# Side-chain chemistry at a nanobody interface with a DUF4783 protein

How can a binder cover an exposed hydrophobic patch while satisfying the charges around it? This site on a DUF4783 domain-containing protein from Bacteroidota poses that problem, with strands that display tyrosines and an isoleucine beside acidic and basic side chains.

Target sequence: MKNLIFLMFLVPAIAFANNQQNNPALEAISTALGAGDVNALSKYLADNVEISIQDKEQTYAKAKAMEVLKGFFDSNKPKAFAQVHKGQSRENSDQYCIGNLSATAGSYRVYLYLKVNGSNISIQEMRFDKE

Starting nanobody: QWQLVESGGGLVQAGGSLRLSCTASGFISSYYFVGWYRQTAGNEREWVALIIRHGIEDYADSVKGRFTISRDNAKNTVYLQMNSLKPEDTAVYYCTAEKITSGGSGRLRYWGQGTPVTVSS

Predicted starting complex, target first:
Amino acid sequence: MKNLIFLMFLVPAIAFANNQQNNPALEAISTALGAGDVNALSKYLADNVEISIQDKEQTYAKAKAMEVLKGFFDSNKPKAFAQVHKGQSRENSDQYCIGNLSATAGSYRVYLYLKVNGSNISIQEMRFDKE
Amino acid sequence: QWQLVESGGGLVQAGGSLRLSCTASGFISSYYFVGWYRQTAGNEREWVALIIRHGIEDYADSVKGRFTISRDNAKNTVYLQMNSLKPEDTAVYYCTAEKITSGGSGRLRYWGQGTPVTVSS
């Protein structure tokens, strides 16, 4: 009774394959957020990135953004990051992710806005709002 | 004092269309996103669609291709155009928004009162 028909219903791989190019960068960013790994995040930071931490918003050059993020993670050591919503524009010129960061000082809602230029994907905006 | 007011719900035949509106009391551009959830009796609210301030739209799989979210910043209004409606779309539809915070006060999320939609077969 176990025939190939049941295996055919498990072919959502087509939809899964269509998302691979955009998912690797966002998955790497998510992993880095959950680990507080600023060096891993830096691979994806734009030259100038807007960072808002609990309503303190400023645009930073990449090197300063790394210092700001390190300070944040030192005070709020991450335990996990979970994606809640993610998507991309119709042209796939930009992407977003909304997620939850579990950290030692509490949980944060995280908002990410990314620009896509060919294979280059960069974080333009990061917002951390404590829940 | 922040308010979201939904309108446009009603009774419609299967295959028909409705357009929901969500009007905000403040500038809609001050929200990170505006979106729609729906709820049937005895169930949790189900996400339907959202639009973020950068203009990206996103949809639940159950409504993709049938529903379109849009906004008019001049009118502080977000719309949900619902086409090819099915009896399964029967629910109370709620507008929600998450405001861009100012001053370290945390996330501010608002809900409307809801607008009922009934799709008869």
């Amino acid at each position: 009774m176990k025939n190939l028909i049941f295996l055919m219903f498990l072919v959502p791989a087509i939809a899964f394959a269509n998302n691979q190019q955009n998912n690797p960068a966002l998955e790497a960013i998510s992993t880095a957020l959950g680990a507080g790994d600023v060096n891993a995040l830096s691979k994806y930071l734009a030259d100038n990135v807007e960072i808002s931490i609990q309503d303190k918003e400023q645009t930073y050059a990449k090197a300063k953004a790394m210092e700001v993020l390190k300070g944040f993670f030192d005070s709020n050591k991450p335990k996990a990051f979970a994606q809640v919503h993610k998507g991309q524009s119709r042209e796939n010129s930009d992407q977003y992710c909304i997620g939850n960061l579990s950290a030692t000082a509490g949980s944060y809602r995280v908002y990410l806005y990314l620009k896509v230029n060919g294979s280059n994907i960069s974080i333009q905006e990061m917002r951390f709002d404590k829940e | 004092q922040w308010q979201l007011v939904e309108s446009g719900g009603g009774l419609v035949q299967a295959g028909g269309s409705l357009r929901l509106s969500c009007t905000a009391s403040g500038f809609i551009s001050s929200y990170y996103f505006v979106g729609w959830y729906r709820q049937t009796a005895g169930n949790e609210r189900e996400w339907v669609a959202l639009i973020i301030r950068h203009g990206i739209e996103d949809y639940a799989d159950s409504v993709k291709g049938r529903f379109t979210i849009s906004r008019d910043n001049a009118k502080n209004t977000v719309y949900l155009q619902m086409n090819s409606l099915k009896p399964e779309d029967t629910a109370v539809y709620y507008c929600t928004a998450e405001k861009i915070t100012s001053g370290g006060s945390g996330r501010l999320r608002y809900w409307g009162q809801g607008t009922p939609v009934t799709v008869s077969s």

All structures and outcomes here are computed rather than measured, with each change's effect inferred from a predicted interface. Numbering runs sequentially along each chain, without an antibody scheme. Every round alters the binder's current lead, initially the starting nanobody, and is compared with it.

Round 1. Tyr32Val + Ile52Met is expected to reduce affinity. In CDR1, Tyr32 lies against target Tyr111 and Arg127, whereas valine reaches only Tyr111. Met52 in CDR2 gains hydrophobic contacts, but binder Glu98 loses its hydrogen bond to target Tyr111. The losses appear to outweigh the gains.

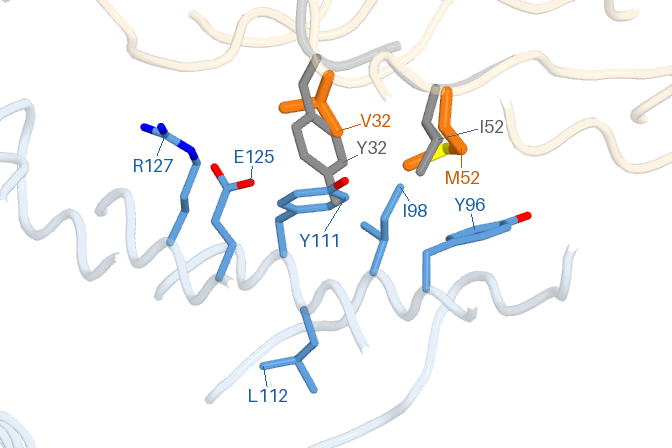
Tyr32Val + Ile52Met near target Tyr96, Tyr111 and Arg127, with old side chains gray, new ones orange and target residues blue. Here and below, any dashes link polar atoms that lie close in one sampled model; the text follows the consensus of the predictions, so the two can differ.

Round 2. For His54Met + Glu98Tyr, the predicted effect is strongly negative. His54 in CDR2 normally hydrogen-bonds to target Glu125, while Glu98 in CDR3 forms a salt bridge with target Arg109. The variant cannot be placed reliably, so blaming the loss of these polar pairs is an inference.

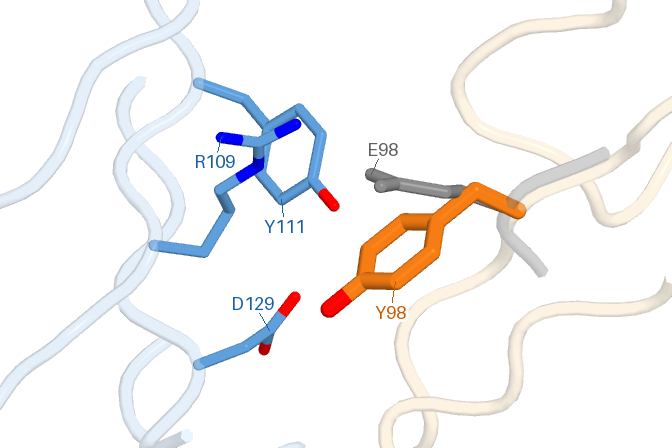
Glu98Tyr laid onto the earlier pose, beside target Arg109 and Tyr111.

Round 3. Arg53Lys + Ser102Lys leaves predicted affinity about the same and is not retained. Lys53 preserves the CDR2 salt bridge to target Glu125. Position 102 in CDR3 bonds to target Asp55 through its backbone, which may explain why another side chain is tolerated.

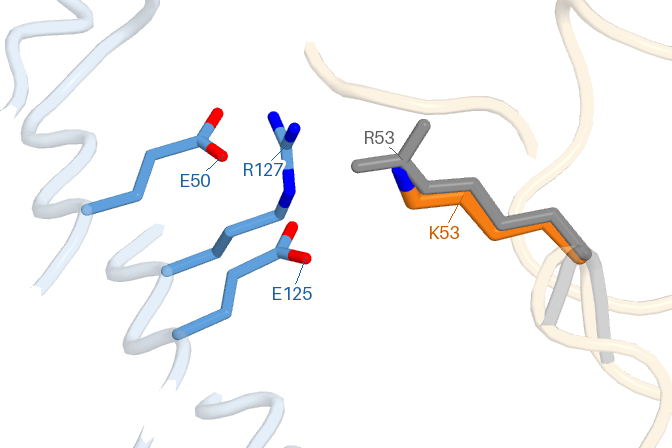
Arg53Lys beside target Glu125 and Arg127.

Round 4. The predicted effect of Ser102Ala + Arg107Lys is neutral, and the current lead stands. The binder shifts, and both CDR3 positions lose steady contact, including the salt bridge from Arg107 to target Glu131. Relief of repulsion from target Arg109 might compensate.

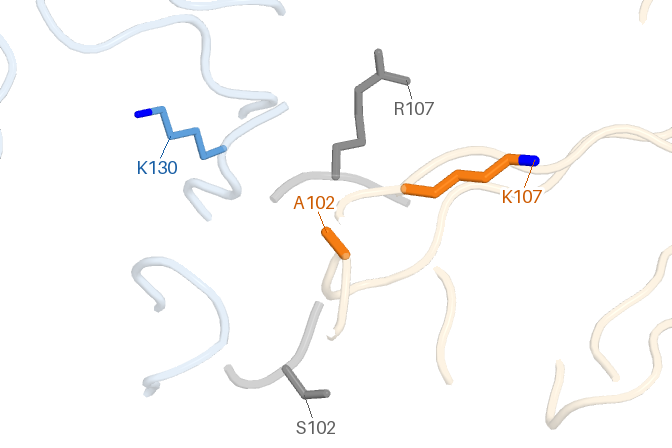
Ser102Ala + Arg107Lys near target Lys130, with the old binder laid onto the new pose.

Round 5. Tyr32Trp + Lys99Ser is expected to enhance affinity and becomes the current lead. The larger indole keeps contact with target Tyr111 and Arg127 and extends to Ile98, Leu112 and Glu125. Ser99 in CDR3 only grazes target Tyr111, where lysine had no lasting contact. Broader packing is a plausible cause, although the two changes are not separated.

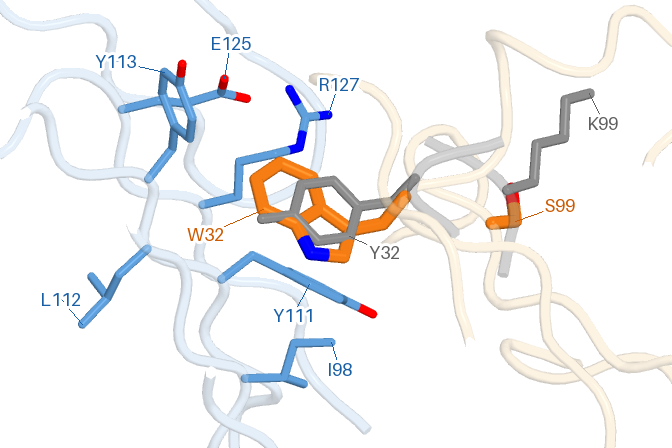
Tyr32Trp + Lys99Ser among target Ile98, Tyr111, Leu112 and Arg127.

Round 6. Trp32Asp + Glu57Trp has a strongly negative predicted effect. No dependable binding geometry emerges. Aspartate would replace a well-packed ring with a negative charge near target Glu125, while tryptophan adds bulk where binder Glu57 merely brushes target Gln88 and Arg90.

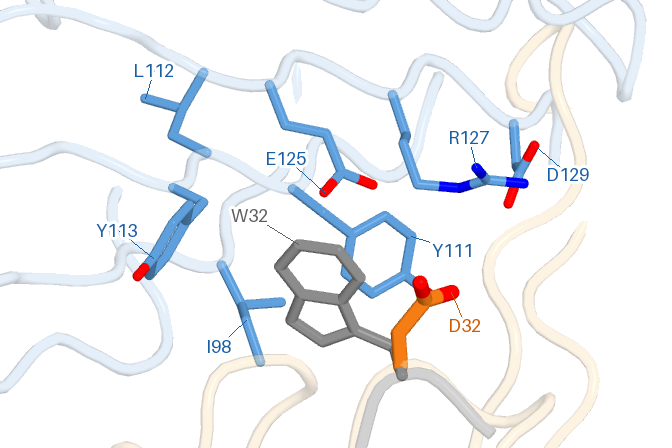
Trp32Asp laid onto the earlier pose, near target Ile98, Tyr111 and Glu125.

Round 7. With Glu57Leu + Glu98Arg, affinity is expected to fall sharply. The binder's placement is again uncertain. Reversing the charge at binder position 98 would turn attraction to target Arg109 into repulsion, probably a greater disturbance than altering peripheral Glu57.

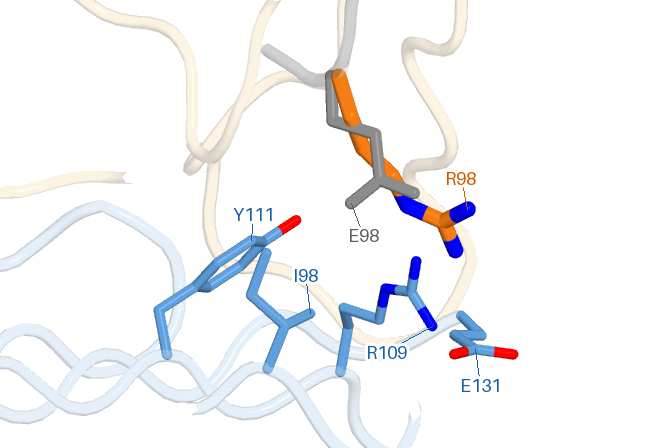
Glu98Arg laid onto the earlier pose, near target Arg109 and Tyr111.

Round 8. For Trp32Tyr + Asp58Asn, the predicted effect is positive, and both changes carry forward. Asn58 in CDR2 retains packing and hydrogen bonding with target Tyr96 and adds a bond to the backbone of target Lys86. An amide can donate a hydrogen bond, which a carboxylate cannot. Since Tyr32 covers less surface than tryptophan, asparagine is the likelier contributor, though it is not tested alone.

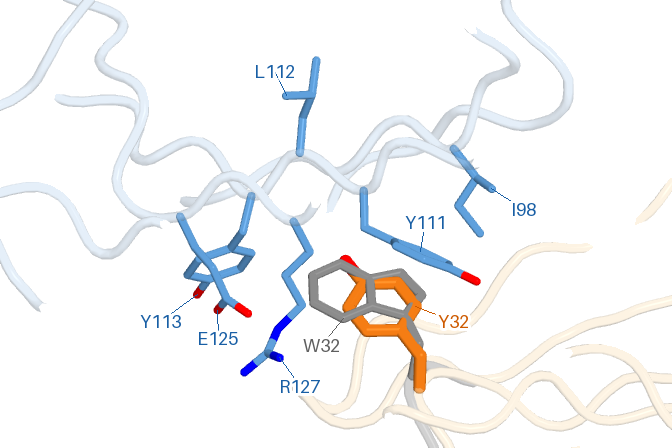
Trp32Tyr beside target Ile98, Tyr111 and Arg127.

Round 9. Leu50Val + Thr101Ala is expected to reduce affinity. Leu50 in CDR2 rests on target His85 and Tyr96, but the shorter valine scarcely reaches Tyr96. Binder position 101 skims target Asp55 either way, which points to lost packing at position 50.

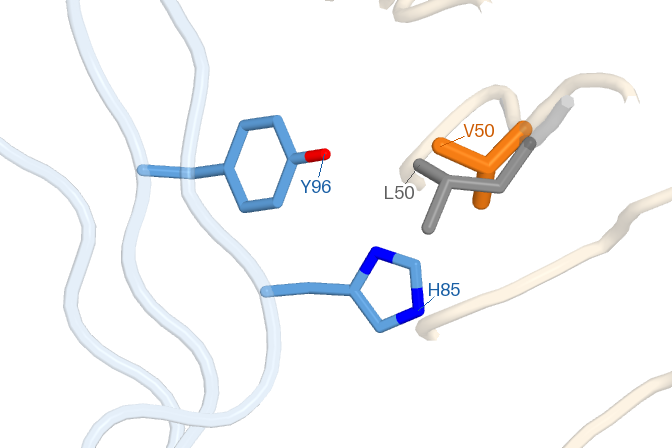
Leu50Val beside target His85 and Tyr96.

Round 10. Asn58Leu + Glu98Trp is predicted to reduce affinity greatly. Both replacements touch the target, but the hydrogen bonds to target Lys86, Tyr96 and Tyr111 disappear, as does the salt bridge to its Arg109. The binder shifts, drawing its Trp47 and Leu50 off target His85. Hydrophobic bulk seems a poor substitute for these polar links.

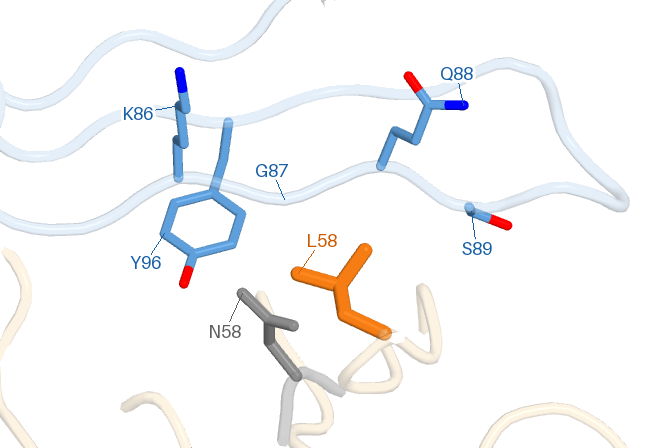
Asn58Leu near target Lys86, Gly87, Gln88, Ser89 and Tyr96.

Round 11. The predicted effect of Asn58Gln + Leu108Pro is negative. The binder adopts a different pose, with the longer amide bonding to the target backbone at Gln88 instead of Lys86 and no longer hydrogen-bonding to Tyr96. Proline loses leucine's contact with target Asp129 and may also constrain CDR3.

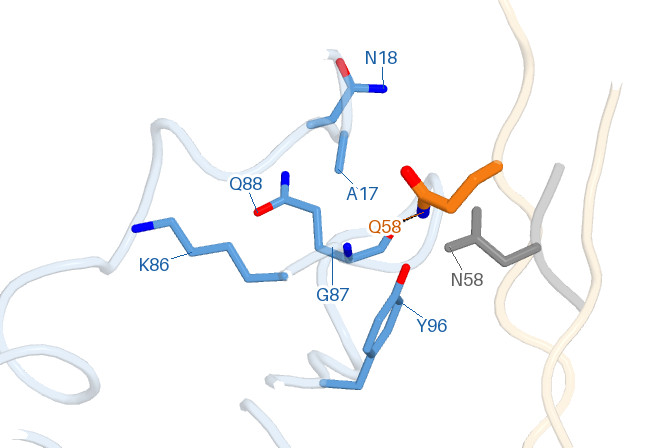
Asn58Gln near target Lys86, Gln88 and Tyr96.

Round 12. Arg53Glu + His54Tyr is expected to reduce affinity substantially. Tyr54 keeps histidine's contacts with target Tyr113 and Glu125, but Glu53 now faces that same glutamate with a like charge. This repulsion may drive the accompanying shift, in which binder Glu98 loses its bond to target Tyr111.

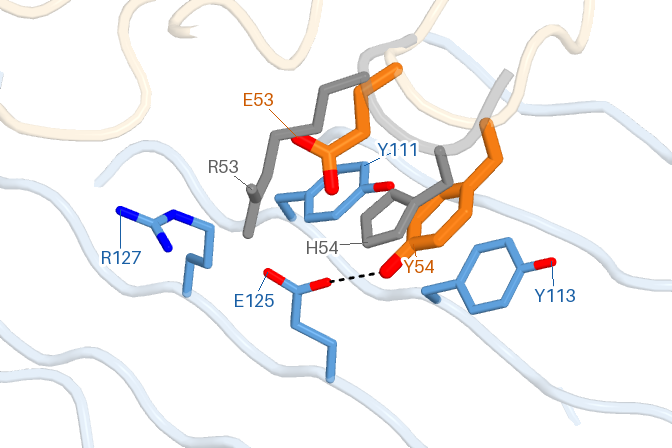
Arg53Glu + His54Tyr beside target Tyr111, Tyr113, Glu125 and Arg127.

Round 13. Glu98Met + Ser99Thr has a negative predicted effect. The binder moves, and Thr99 makes no steady contact. Methionine lies against target Arg109 but reproduces neither the salt bridge nor the bond to target Tyr111, again suggesting that the carboxylate matters.

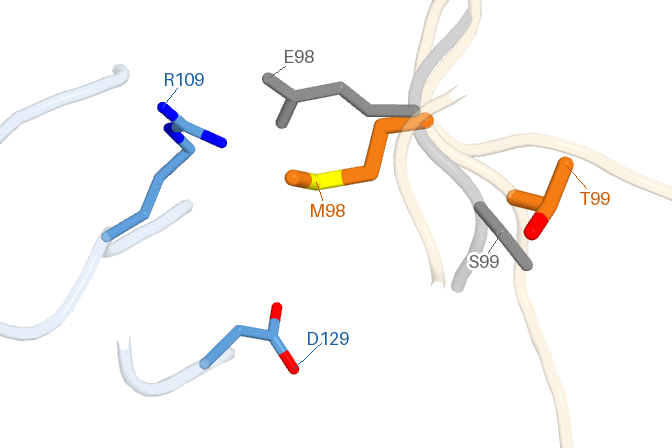
Glu98Met + Ser99Thr near target Arg109 and Asp129, with the old binder laid onto the new pose.

Round 14. Tyr32Trp + Ile100Ser is expected to enhance affinity greatly, and the variant becomes the current lead. Trp32 packs against target Tyr96, Ile98, Tyr111 and Leu112 and hydrogen-bonds to Glu125. In CDR3, Ser100 replaces isoleucine's glancing contacts with backbone and side-chain hydrogen bonds to target Arg127, which Tyr32 previously touched. Binder Arg107 also gains a backbone bond to target Lys130. The changes may cooperate, with the ring covering the hydrophobic patch while serine engages the arginine.

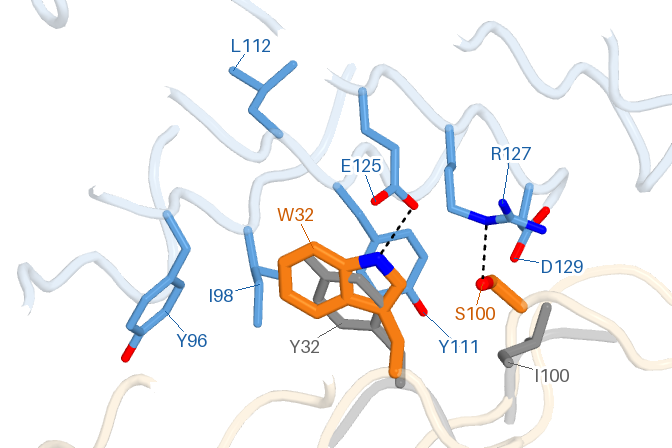
Tyr32Trp + Ile100Ser among target Tyr96, Ile98, Tyr111, Glu125 and Arg127.

Round 15. For Phe33Val + Ile56Lys, the predicted effect is strongly negative. In the current lead, Phe33 in CDR1 meets target Ile98, and Ile56 in CDR2 nestles among target Gln88, Ser89, Asp94, Gln95 and Tyr96. Shrinking one and charging the other probably disrupts this packing, but there is no reliable pose to confirm it.

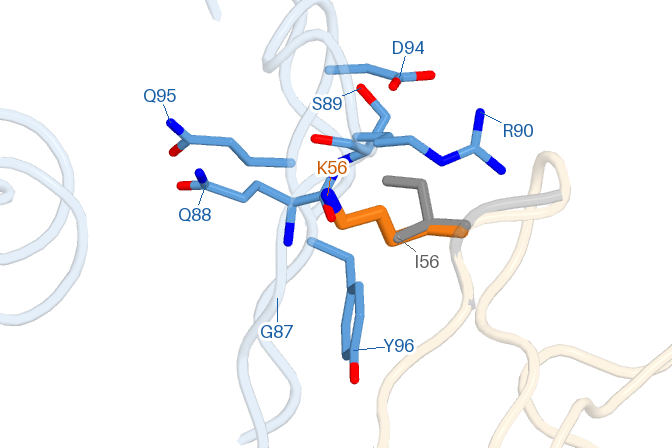
Ile56Lys laid onto the earlier pose, near target Gln88, Ser89, Asp94 and Tyr96.

The highest-ranked design comes from round 14. It carries Tyr32Trp + Asp58Asn + Lys99Ser + Ile100Ser, and its predicted affinity is far above that of the start.

Final sequence: QWQLVESGGGLVQAGGSLRLSCTASGFISSYWFVGWYRQTAGNEREWVALIIRHGIENYADSVKGRFTISRDNAKNTVYLQMNSLKPEDTAVYYCTAESSTSGGSGRLRYWGQGTPVTVSS

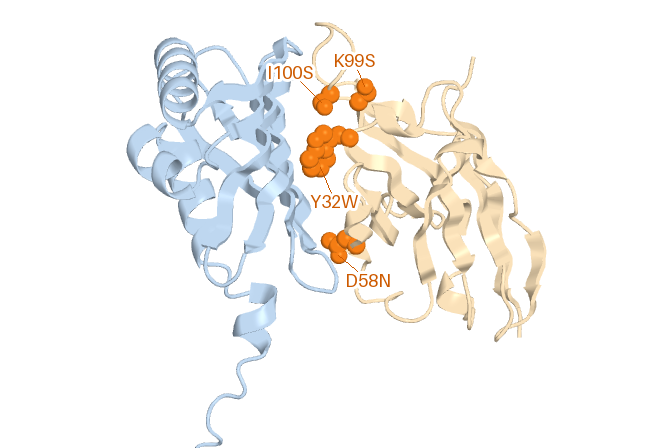
The final complex, with the target pale blue, the binder pale orange and side chains that differ from the start as orange spheres.

Against this target, the predictions favor an aromatic ring at binder position 32 over target Ile98 and Tyr111, especially tryptophan accompanied by Ser100 to engage target Arg127. Binder Phe33, Trp47, Leu50, Ile52 and Ile56 supply the surrounding hydrophobic packing. The favored polar partners are Asn58 for target Lys86 and Tyr96, Glu98 for target Arg109 and Tyr111, and a basic residue at 53 with a hydrogen-bond donor at 54 near target Glu125. Binder positions 102 and 107 appear more tolerant. Although paired changes leave individual contributions uncertain, the predictions argue against shrinking the packing residues, placing charges at 32 or 56, reversing those at 53 or 98, and trading well-placed polar groups for hydrophobic bulk.